# Shaping a minibinder for an HTH-type transcriptional regulator

The target is a bacterial HTH-type transcriptional regulator.

Target sequence: MLVTREADYAIRCVLEVARAGHTNATRVALAQGISPTFLGKIVQSLAKAGILATRRGVGGGITLAKPPERFTLLDVIEAVEGRLAIIECLRSPEGCPHAEECPAFPYLELAQERLRDTLDVPFAELLQGAGVPPAEELLPPLEPRSAGNGHGARPRVRTPDPAAGGDA

Starting minibinder sequence: EIYFENLGNFIFVEVNGIEYLLMEFQNSDGKIVFSISRADEEGIDFTRPSDDYYVVPNYDELSDEELKEQLKEALKEILAQ

Predicted structure:
């Protein structure tokens, strides 16, 4: 699974910390409906990645370790999931053993790049409220297949179309 | 009567292959207390420590690493009872 429950909760956790400025794990867990054990693990991972700063004791808690302009949605996801990859071998340091002879591999590699580019959004942009731009604004223009994969506009950062799954 | 405030700090400690969640509280006397629960326990009460809690002596004098080690030793002693 590309985005798990851990990643979803990590995103919600960072949103809550950023909006509160200074909070603690108990308040985040209650606000987001997350079990304390699960949130504790997420906070540890985010702190290890340098996204959150934690301090124990009275007056302690959780803050952002750096401004939300300095890390991305992808950084938050990967802090809890590890390297995000569309297929398993693109995650592995050994790579994909049949890549050069597989006619599908160039398309999978391009899909991987687009997935990561789409999520490479400064986290500050998520903090501009609950609104997600309409899918038309965020989806790349459809390109004819004869245009080639290296030509044309790079996809702009877009929110996935929430209705796309309804056609199946 | 002693009251507790959850400070929101969670520490995970493993003893004998079992992971424990230690939650930081301050009591009404100003002392730092850690509530001890199994990490897989459902329905953990955040408003007060469990019956198995540990009052940290010299809290302000401990590094984070020293605190974690002290909590692990306290947990081992509690489990041996």
């Amino acid at each position: 699974m590309l985005v798990t429950r851990e990643a979803d909760y990590a995103i919600r956790c960072v949103l809550e910390v950023a909006r509160a400025g200074h909070t603690n794990a108990t308040r985040v867990a209650l606000a987001q409906g997350i079990s304390p054990t699960f949130l504790g693990k997420i906070v540890q991972s985010l702190a290890k990645a340098g996204i959150l700063a934690t301090r124990r004791g009275v007056g302690g808690g959780i803050t952002l370790a750096k401004p939300p302009e300095r890390f991305t949605l992808l950084d938050v996801i990967e802090a809890v999931e590890g390297r995000l990859a569309i297929i398993e071998c693109l995650r592995s340091p050994e790579g994909c053993p049949h890549a050069e002879e597989c006619p599908a591999f160039p398309y999978l590699e391009l899909a991987q790049e687009r997935l990561r580019d789409t999520l490479d959004v400064p986290f500050a942009e998520l903090l501009q409220g609950a609104g997600v731009p309409p899918a038309e604004e965020l989806l790349p223009p459809l390109e004819p297949r004869s245009a080639g994969n290296g030509h044309g506009a790079r996809p702009r950062v877009r929110t996935p179309d929430p209705a796309a799954g309804g056609d199946a | 009567e002693i009251y507790f405030e959850n400070l929101g700090n969670f520490i995970f400690v493993e003893v004998n292959g079992i992971e424990y969640l230690l939650m930081e509280f301050q009591n009404s006397d100003g002392k730092i207390v850690f509530s001890i629960s199994r990490a897989d326990e459902e329905g953990i009460d955040f408003t007060r420590p469990s019956d198995d809690y540990y009052v940290v002596p010299n809290y302000d004098e401990l590094s984070d690493e020293e605190l974690k080690e002290q909590l692990k030793e306290a947990l081992k002693e509690i489990l041996a009872q």

All structures and binding outcomes here are computed predictions, and none is measured in an experiment.

## The binder's strands and loops

Binder Phe34, in strand 4, has no lasting contact with the target. Would Phe34Tyr be considered an affinity-maturing replacement?

No, predicted affinity stays flat. Tyr34 also makes no lasting contact, so its added hydroxyl probably has nothing to offer the interface. The starting design remains the parent, meaning the best design so far, from which each mutant is made and against which it is judged.

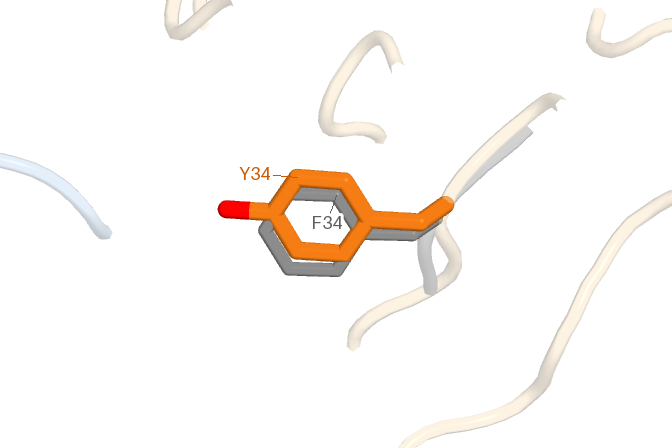
Phe34Tyr is shown with the old side chain gray and the new one orange, and no target residue (otherwise blue) is near enough to draw. Throughout, dashed lines are the polar contacts of just the one model drawn; a bond that most other predictions lack is treated as absent in the text.

Binder Phe46 sits in a loop and rests against target Thr26 and Pro36. Is binding enhanced in the Phe46Pro mutant?

Yes, predicted binding is enhanced, and this mutant becomes the parent. Pro46 keeps both contacts and also reaches target Leu30, though that contact need not explain the gain. Proline restricts the backbone, so it may hold the loop in a shape that suits these target helices.

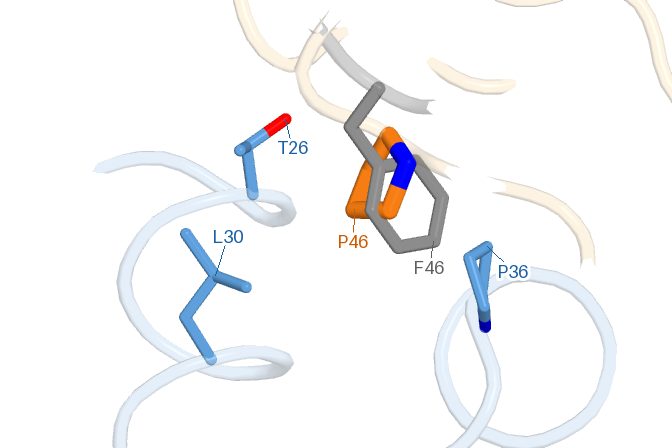
Phe46Pro is shown with target Thr26, Leu30 and Pro36.

Binder Asn9, in strand 2, lies against target Arg56. Would the binder bind better or worse after Asn9Glu?

Much worse, according to the prediction, so Asn9 stays. The mutant cannot be placed reliably on the target, leaving no new contacts to inspect. An acid beside arginine looks attractive, but binder Asp64 already pairs with Arg56, and another negative charge may be poorly tolerated there.

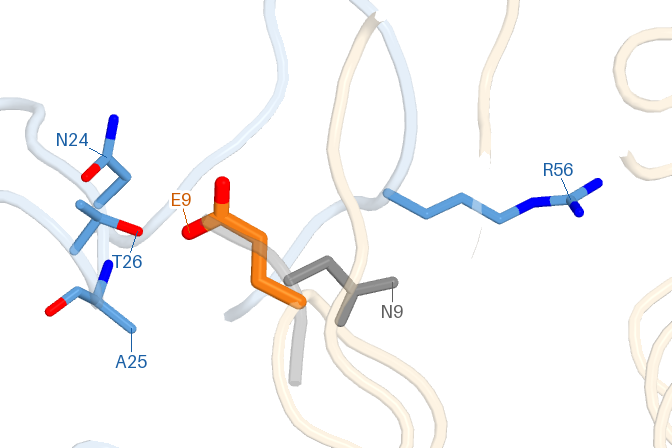
Asn9Glu is overlaid on the parent's pose beside target Asn24, Ala25, Thr26 and Arg56.

The binder's loop residue Tyr59 presses against target Arg56 and Gly57 and hydrogen-bonds to the Gly57 backbone. How would you describe the impact of Tyr59Gln on binding?

Strongly negative in the prediction, and the parent is kept. Gln59 makes only a hydrogen bond from its backbone to Arg56. The binder shifts, gaining a bond from its Pro46 backbone to target Thr26 but losing the backbone bond between its Gly8 and target Ala25. Tyrosine's ring and hydroxyl probably help seat the whole binder.

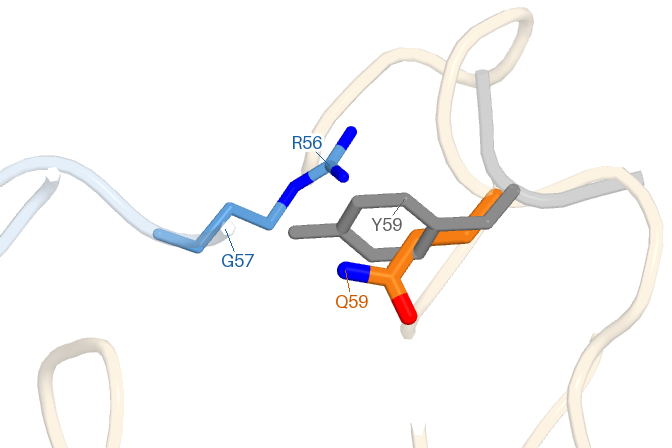
Tyr59Gln is shown with target Arg56 and Gly57.

## The periphery and the Tyr59 loop

Binder Tyr3 lies in a loop and has no persistent target contact. Is the Tyr3Lys mutant a worse binder than the parent?

No, it is predicted to bind better and becomes the parent, carrying Lys3 along with Pro46. Lys3 has no persistent partner on the target either, so the contacts do not explain the gain.

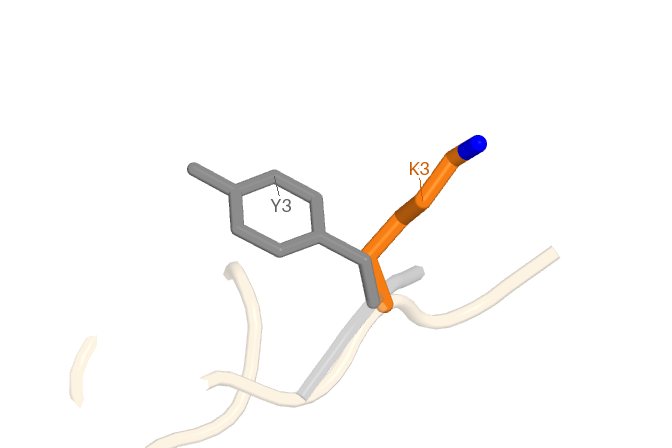
Tyr3Lys is shown in the mutant's pose, with no target residue close enough to draw.

Binder Glu66, in helix 1, makes no stable contact with the target. In your view, does Glu66Phe make the binder stick better?

No, it makes predicted binding worse and is dropped. Phe66 also finds no stable contact. The cause may be indirect, since a large hydrophobic ring often suits a helix surface less well than glutamate does.

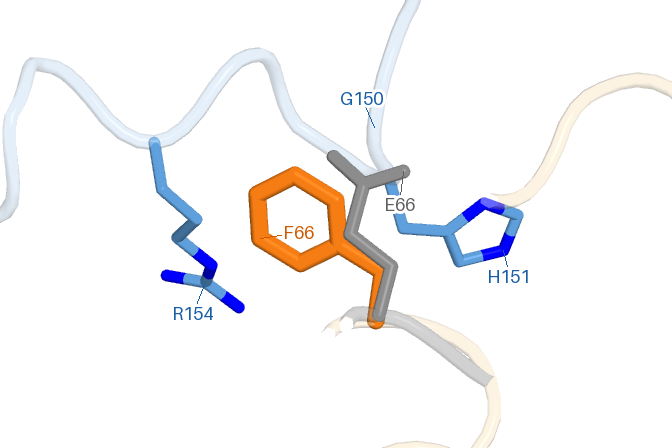
Glu66Phe is shown in the mutant's pose with target Gly150, His151 and Arg154.

In the current parent, binder Tyr59 lies against target Arg56 and Gly57, hydrogen-bonding to Arg56 and to the Gly57 backbone. Would Tyr59Trp count as an affinity-maturing replacement?

No, it sharply erodes predicted affinity, and Tyr59 stays. No dependable binding arrangement emerges for the mutant. Aromatic character alone seems insufficient, perhaps because tryptophan is bulkier and lacks tyrosine's hydroxyl.

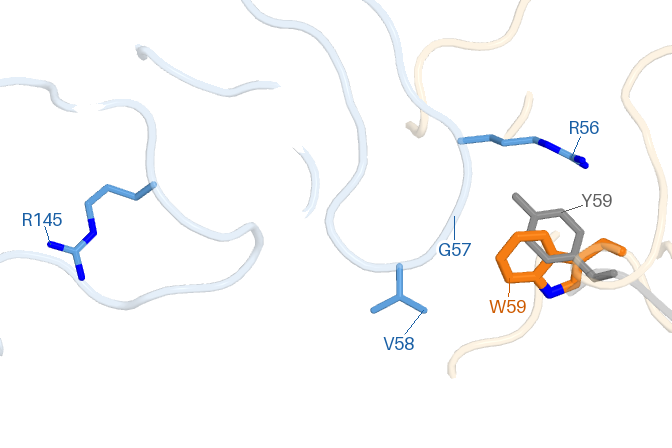
Tyr59Trp is shown with target Arg56, Gly57, Val58 and Arg145.

Tyr59Leu puts a branched hydrophobic side chain where the binder's tyrosine meets target Arg56 and Gly57. Is binding enhanced in this mutant?

No, modelled binding is greatly diminished, and the parent stands. Leu59 still touches Arg56 and bonds to it through its own backbone, but the packing and hydrogen bond with Gly57 are gone. Leucine probably lacks the reach and polar tip needed to engage this target loop fully.

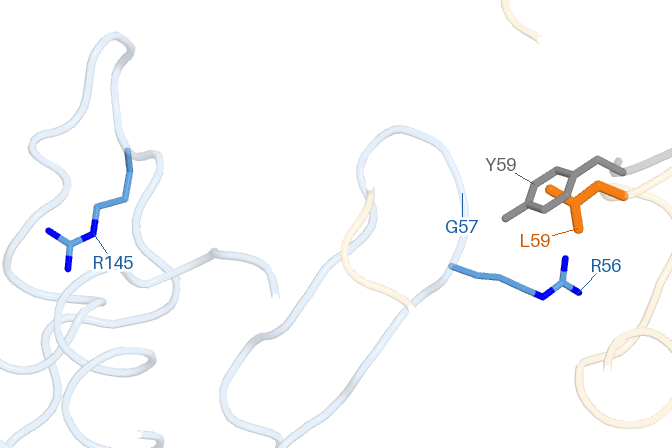
Tyr59Leu is shown with target Arg56, Gly57 and Arg145.

## Strand 3, helix 1 and the loop before the helix

Binder Leu21, in strand 3, rests on target Pro36. Would the binder bind better or worse after Leu21Asp?

Far worse, by the prediction, so Leu21 is retained. The mutant's position on the target is uncertain. Aspartate likely removes a nonpolar contact with the proline ring and puts a charge where shedding water is costly.

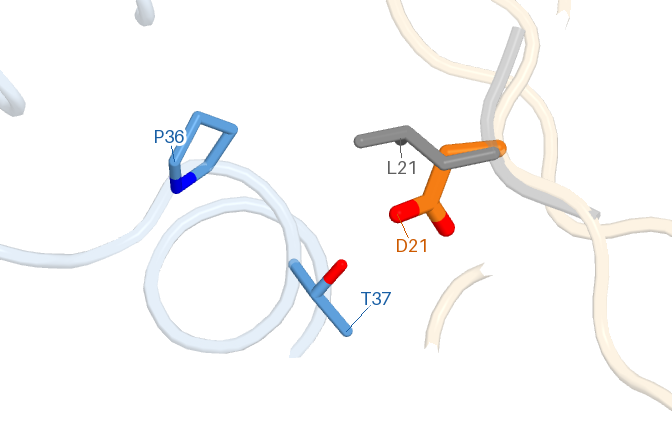
Leu21Asp is overlaid on the parent's pose beside target Pro36 and Thr37.

Binder Glu65, in helix 1, has no consistent partner on the target. What impact would you expect Glu65Asp to have on binding?

Negative, most likely: predicted binding falls, and Glu65 stays. Asp65 has no consistent partner either, so the contacts give no explanation. The charge is unchanged, but aspartate favors helices less than glutamate does, which may matter here.

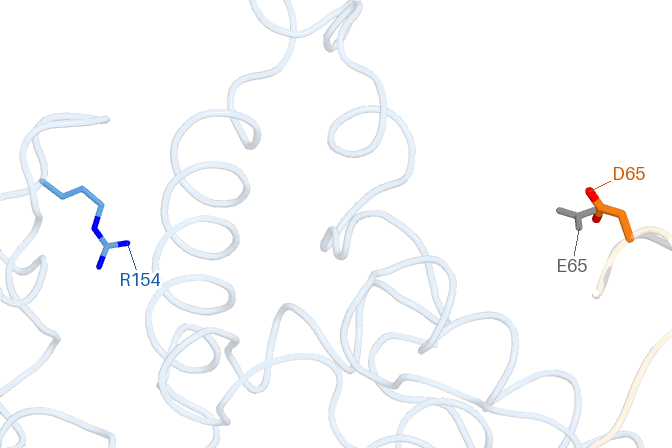
Glu65Asp is shown with target Arg154.

The binder's loop residue Ser63 only grazes target Arg56. Is the binder worse than the parent after Ser63Ala?

Yes, it is expected to bind worse, and the replacement is discarded. Ala63 brushes Arg56 just as lightly. A serine just before a helix often caps it with its hydroxyl, so alanine may loosen the start of helix 1, though the target contacts cannot confirm this.

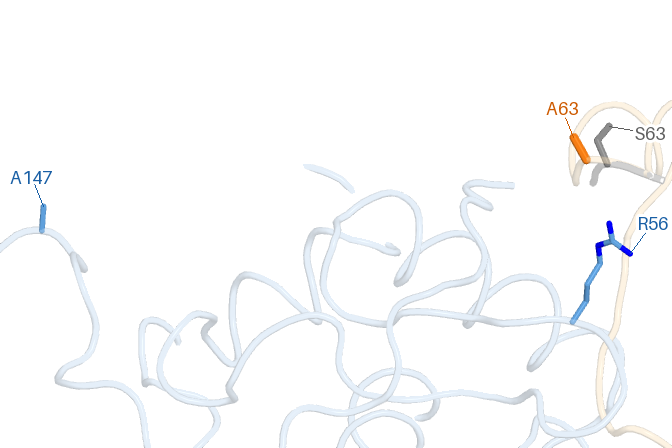
Ser63Ala is shown with target Arg56 and Ala147.

Tyr59Arg puts a long, positive side chain in place of the binder tyrosine that packs and hydrogen-bonds with target Arg56 and Gly57. Would you say it makes the binder stick better?

No, it makes computed binding far worse, and the parent is unchanged. The mutant has no trustworthy placement on the target. Repulsion from Arg56 may contribute, but glutamine, tryptophan and leucine also fare badly, which suggests that the site needs tyrosine's particular shape and hydroxyl.

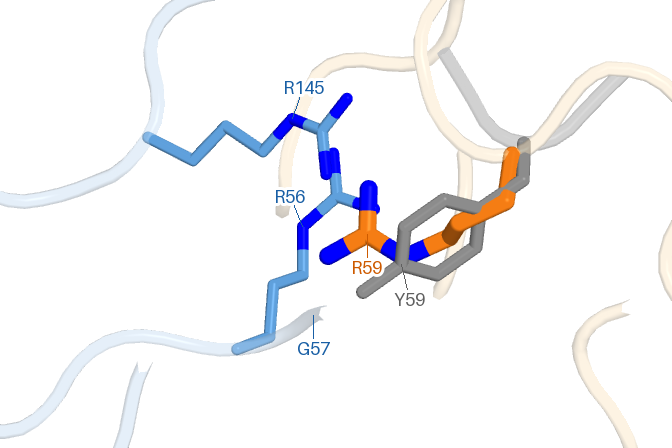
Tyr59Arg is overlaid on the parent's pose beside target Arg56, Gly57 and Arg145.

## Around target Thr26 and Arg56

Binder Pro46 now lies against target Thr26 and Pro36. Would Pro46Phe, which restores the starting residue, be an affinity-maturing replacement?

No, it erodes predicted affinity severely, and Pro46 is kept. Phe46 touches Thr26, Pro36 and also target Leu30. Reaching Leu30 is therefore unlikely to explain proline's earlier gain, whereas an effect on loop shape fits both mutants.

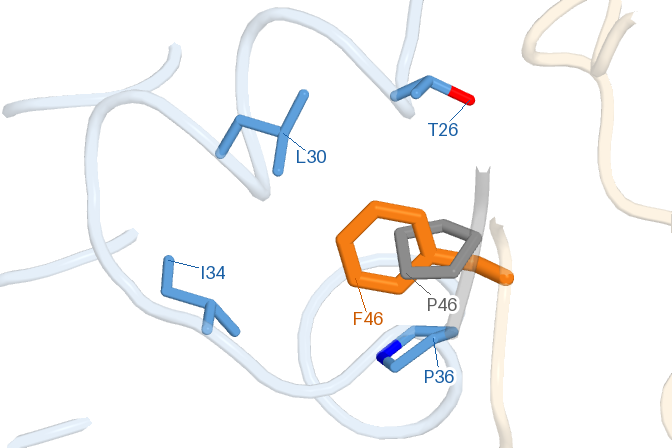
Pro46Phe is shown with target Thr26, Leu30, Ile34 and Pro36.

The binder's loop residue Leu62 hydrogen-bonds through its backbone to target Arg56. Is binding enhanced by Leu62Phe?

No, predicted binding is much diminished, so Leu62 stays. Phe62 preserves the backbone bond, but the binder moves on the target, and its Phe12 picks up contact with target Gln44. The larger ring may fit poorly within the loop and disturb how the binder sits.

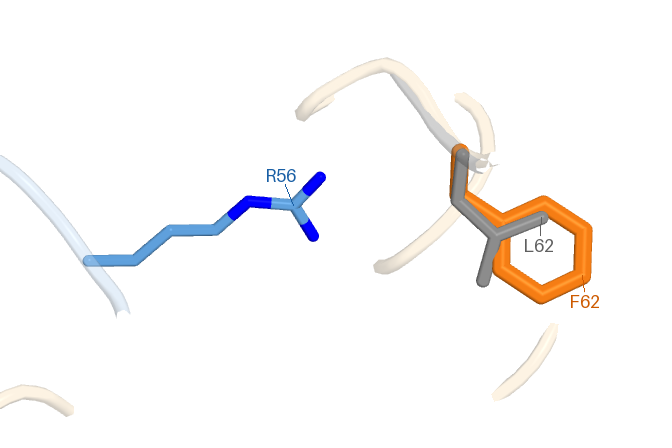
Leu62Phe is shown in the mutant's pose with target Arg56.

Binder Asn6, in strand 1, touches target Thr26 and hydrogen-bonds to it. Would the binder bind better or worse after Asn6Ala?

Better, according to the prediction, and this mutant becomes the parent. Ala6 loses the hydrogen bond but still rests on Thr26, while the backbone of binder Pro46 gains a bond to that threonine. The smaller side chain may let the loop settle against the target. The same bond appears with Tyr59Gln, however, so it does not guarantee a gain.

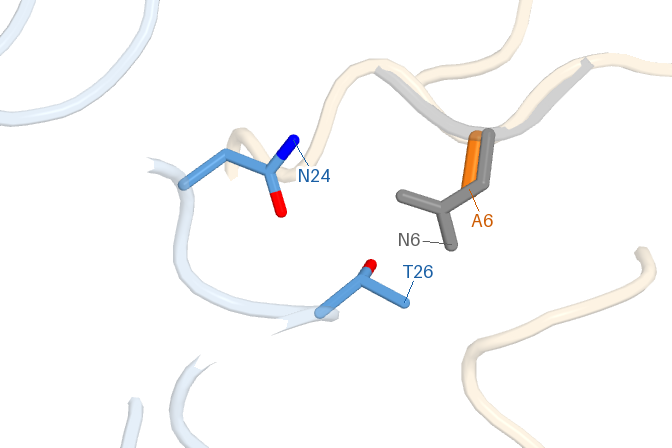
Asn6Ala is shown with target Asn24 and Thr26.

## The whole interface

The best design overall carries Tyr3Lys, Asn6Ala and Phe46Pro. It is predicted to bind far better than the starting design, and its interface is modelled with confidence.

Final sequence: EIKFEALGNFIFVEVNGIEYLLMEFQNSDGKIVFSISRADEEGIDPTRPSDDYYVVPNYDELSDEELKEQLKEALKEILAQ

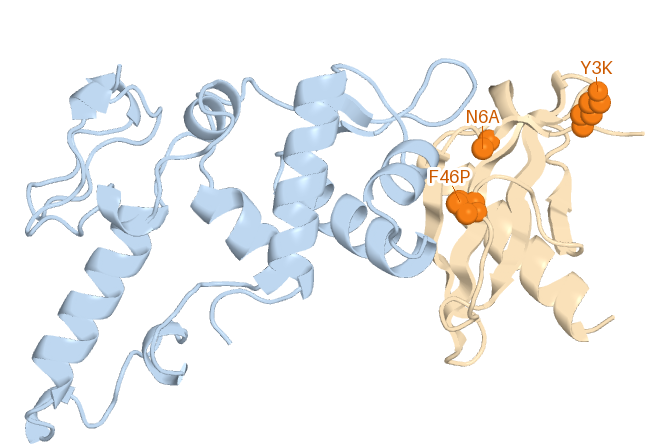
The final complex is shown with the target pale blue, the binder pale orange, and the side chains from Tyr3Lys, Asn6Ala and Phe46Pro as orange spheres.

The predictions favor a binder that closely surrounds the target loop from Arg56 to Val58. Binder position 59 needs tyrosine, among the residues tried, to combine packing with hydrogen bonds at Arg56 and Gly57. Nearby, neutral Asn9 is preferred to glutamate and Leu62 to phenylalanine. Binder Asp64 forms a salt bridge with Arg56, and binder Leu7, Glu24, Gln26 and Leu67 also contact the loop, though none of these is tested by replacement.

Against the target helices, the predictions favor nonpolar binder Leu21 on target Pro36, rigid Pro46 on target Thr26 and Pro36, and small Ala6 beside target Thr26. Binder Phe10 and Phe12 supply aromatic packing around target Gly40, binder Glu19 pairs with target Lys41, and binder Gly8 bonds to the backbone of target Ala25, all likewise untested.

Outside the main contacts, the predictions favor Lys3, Ser63, Glu65 and Glu66 in the binder, for reasons that remain uncertain. They weigh most heavily against acids at binder positions 9 and 21, phenylalanine at 46 and 62, and giving up Tyr59.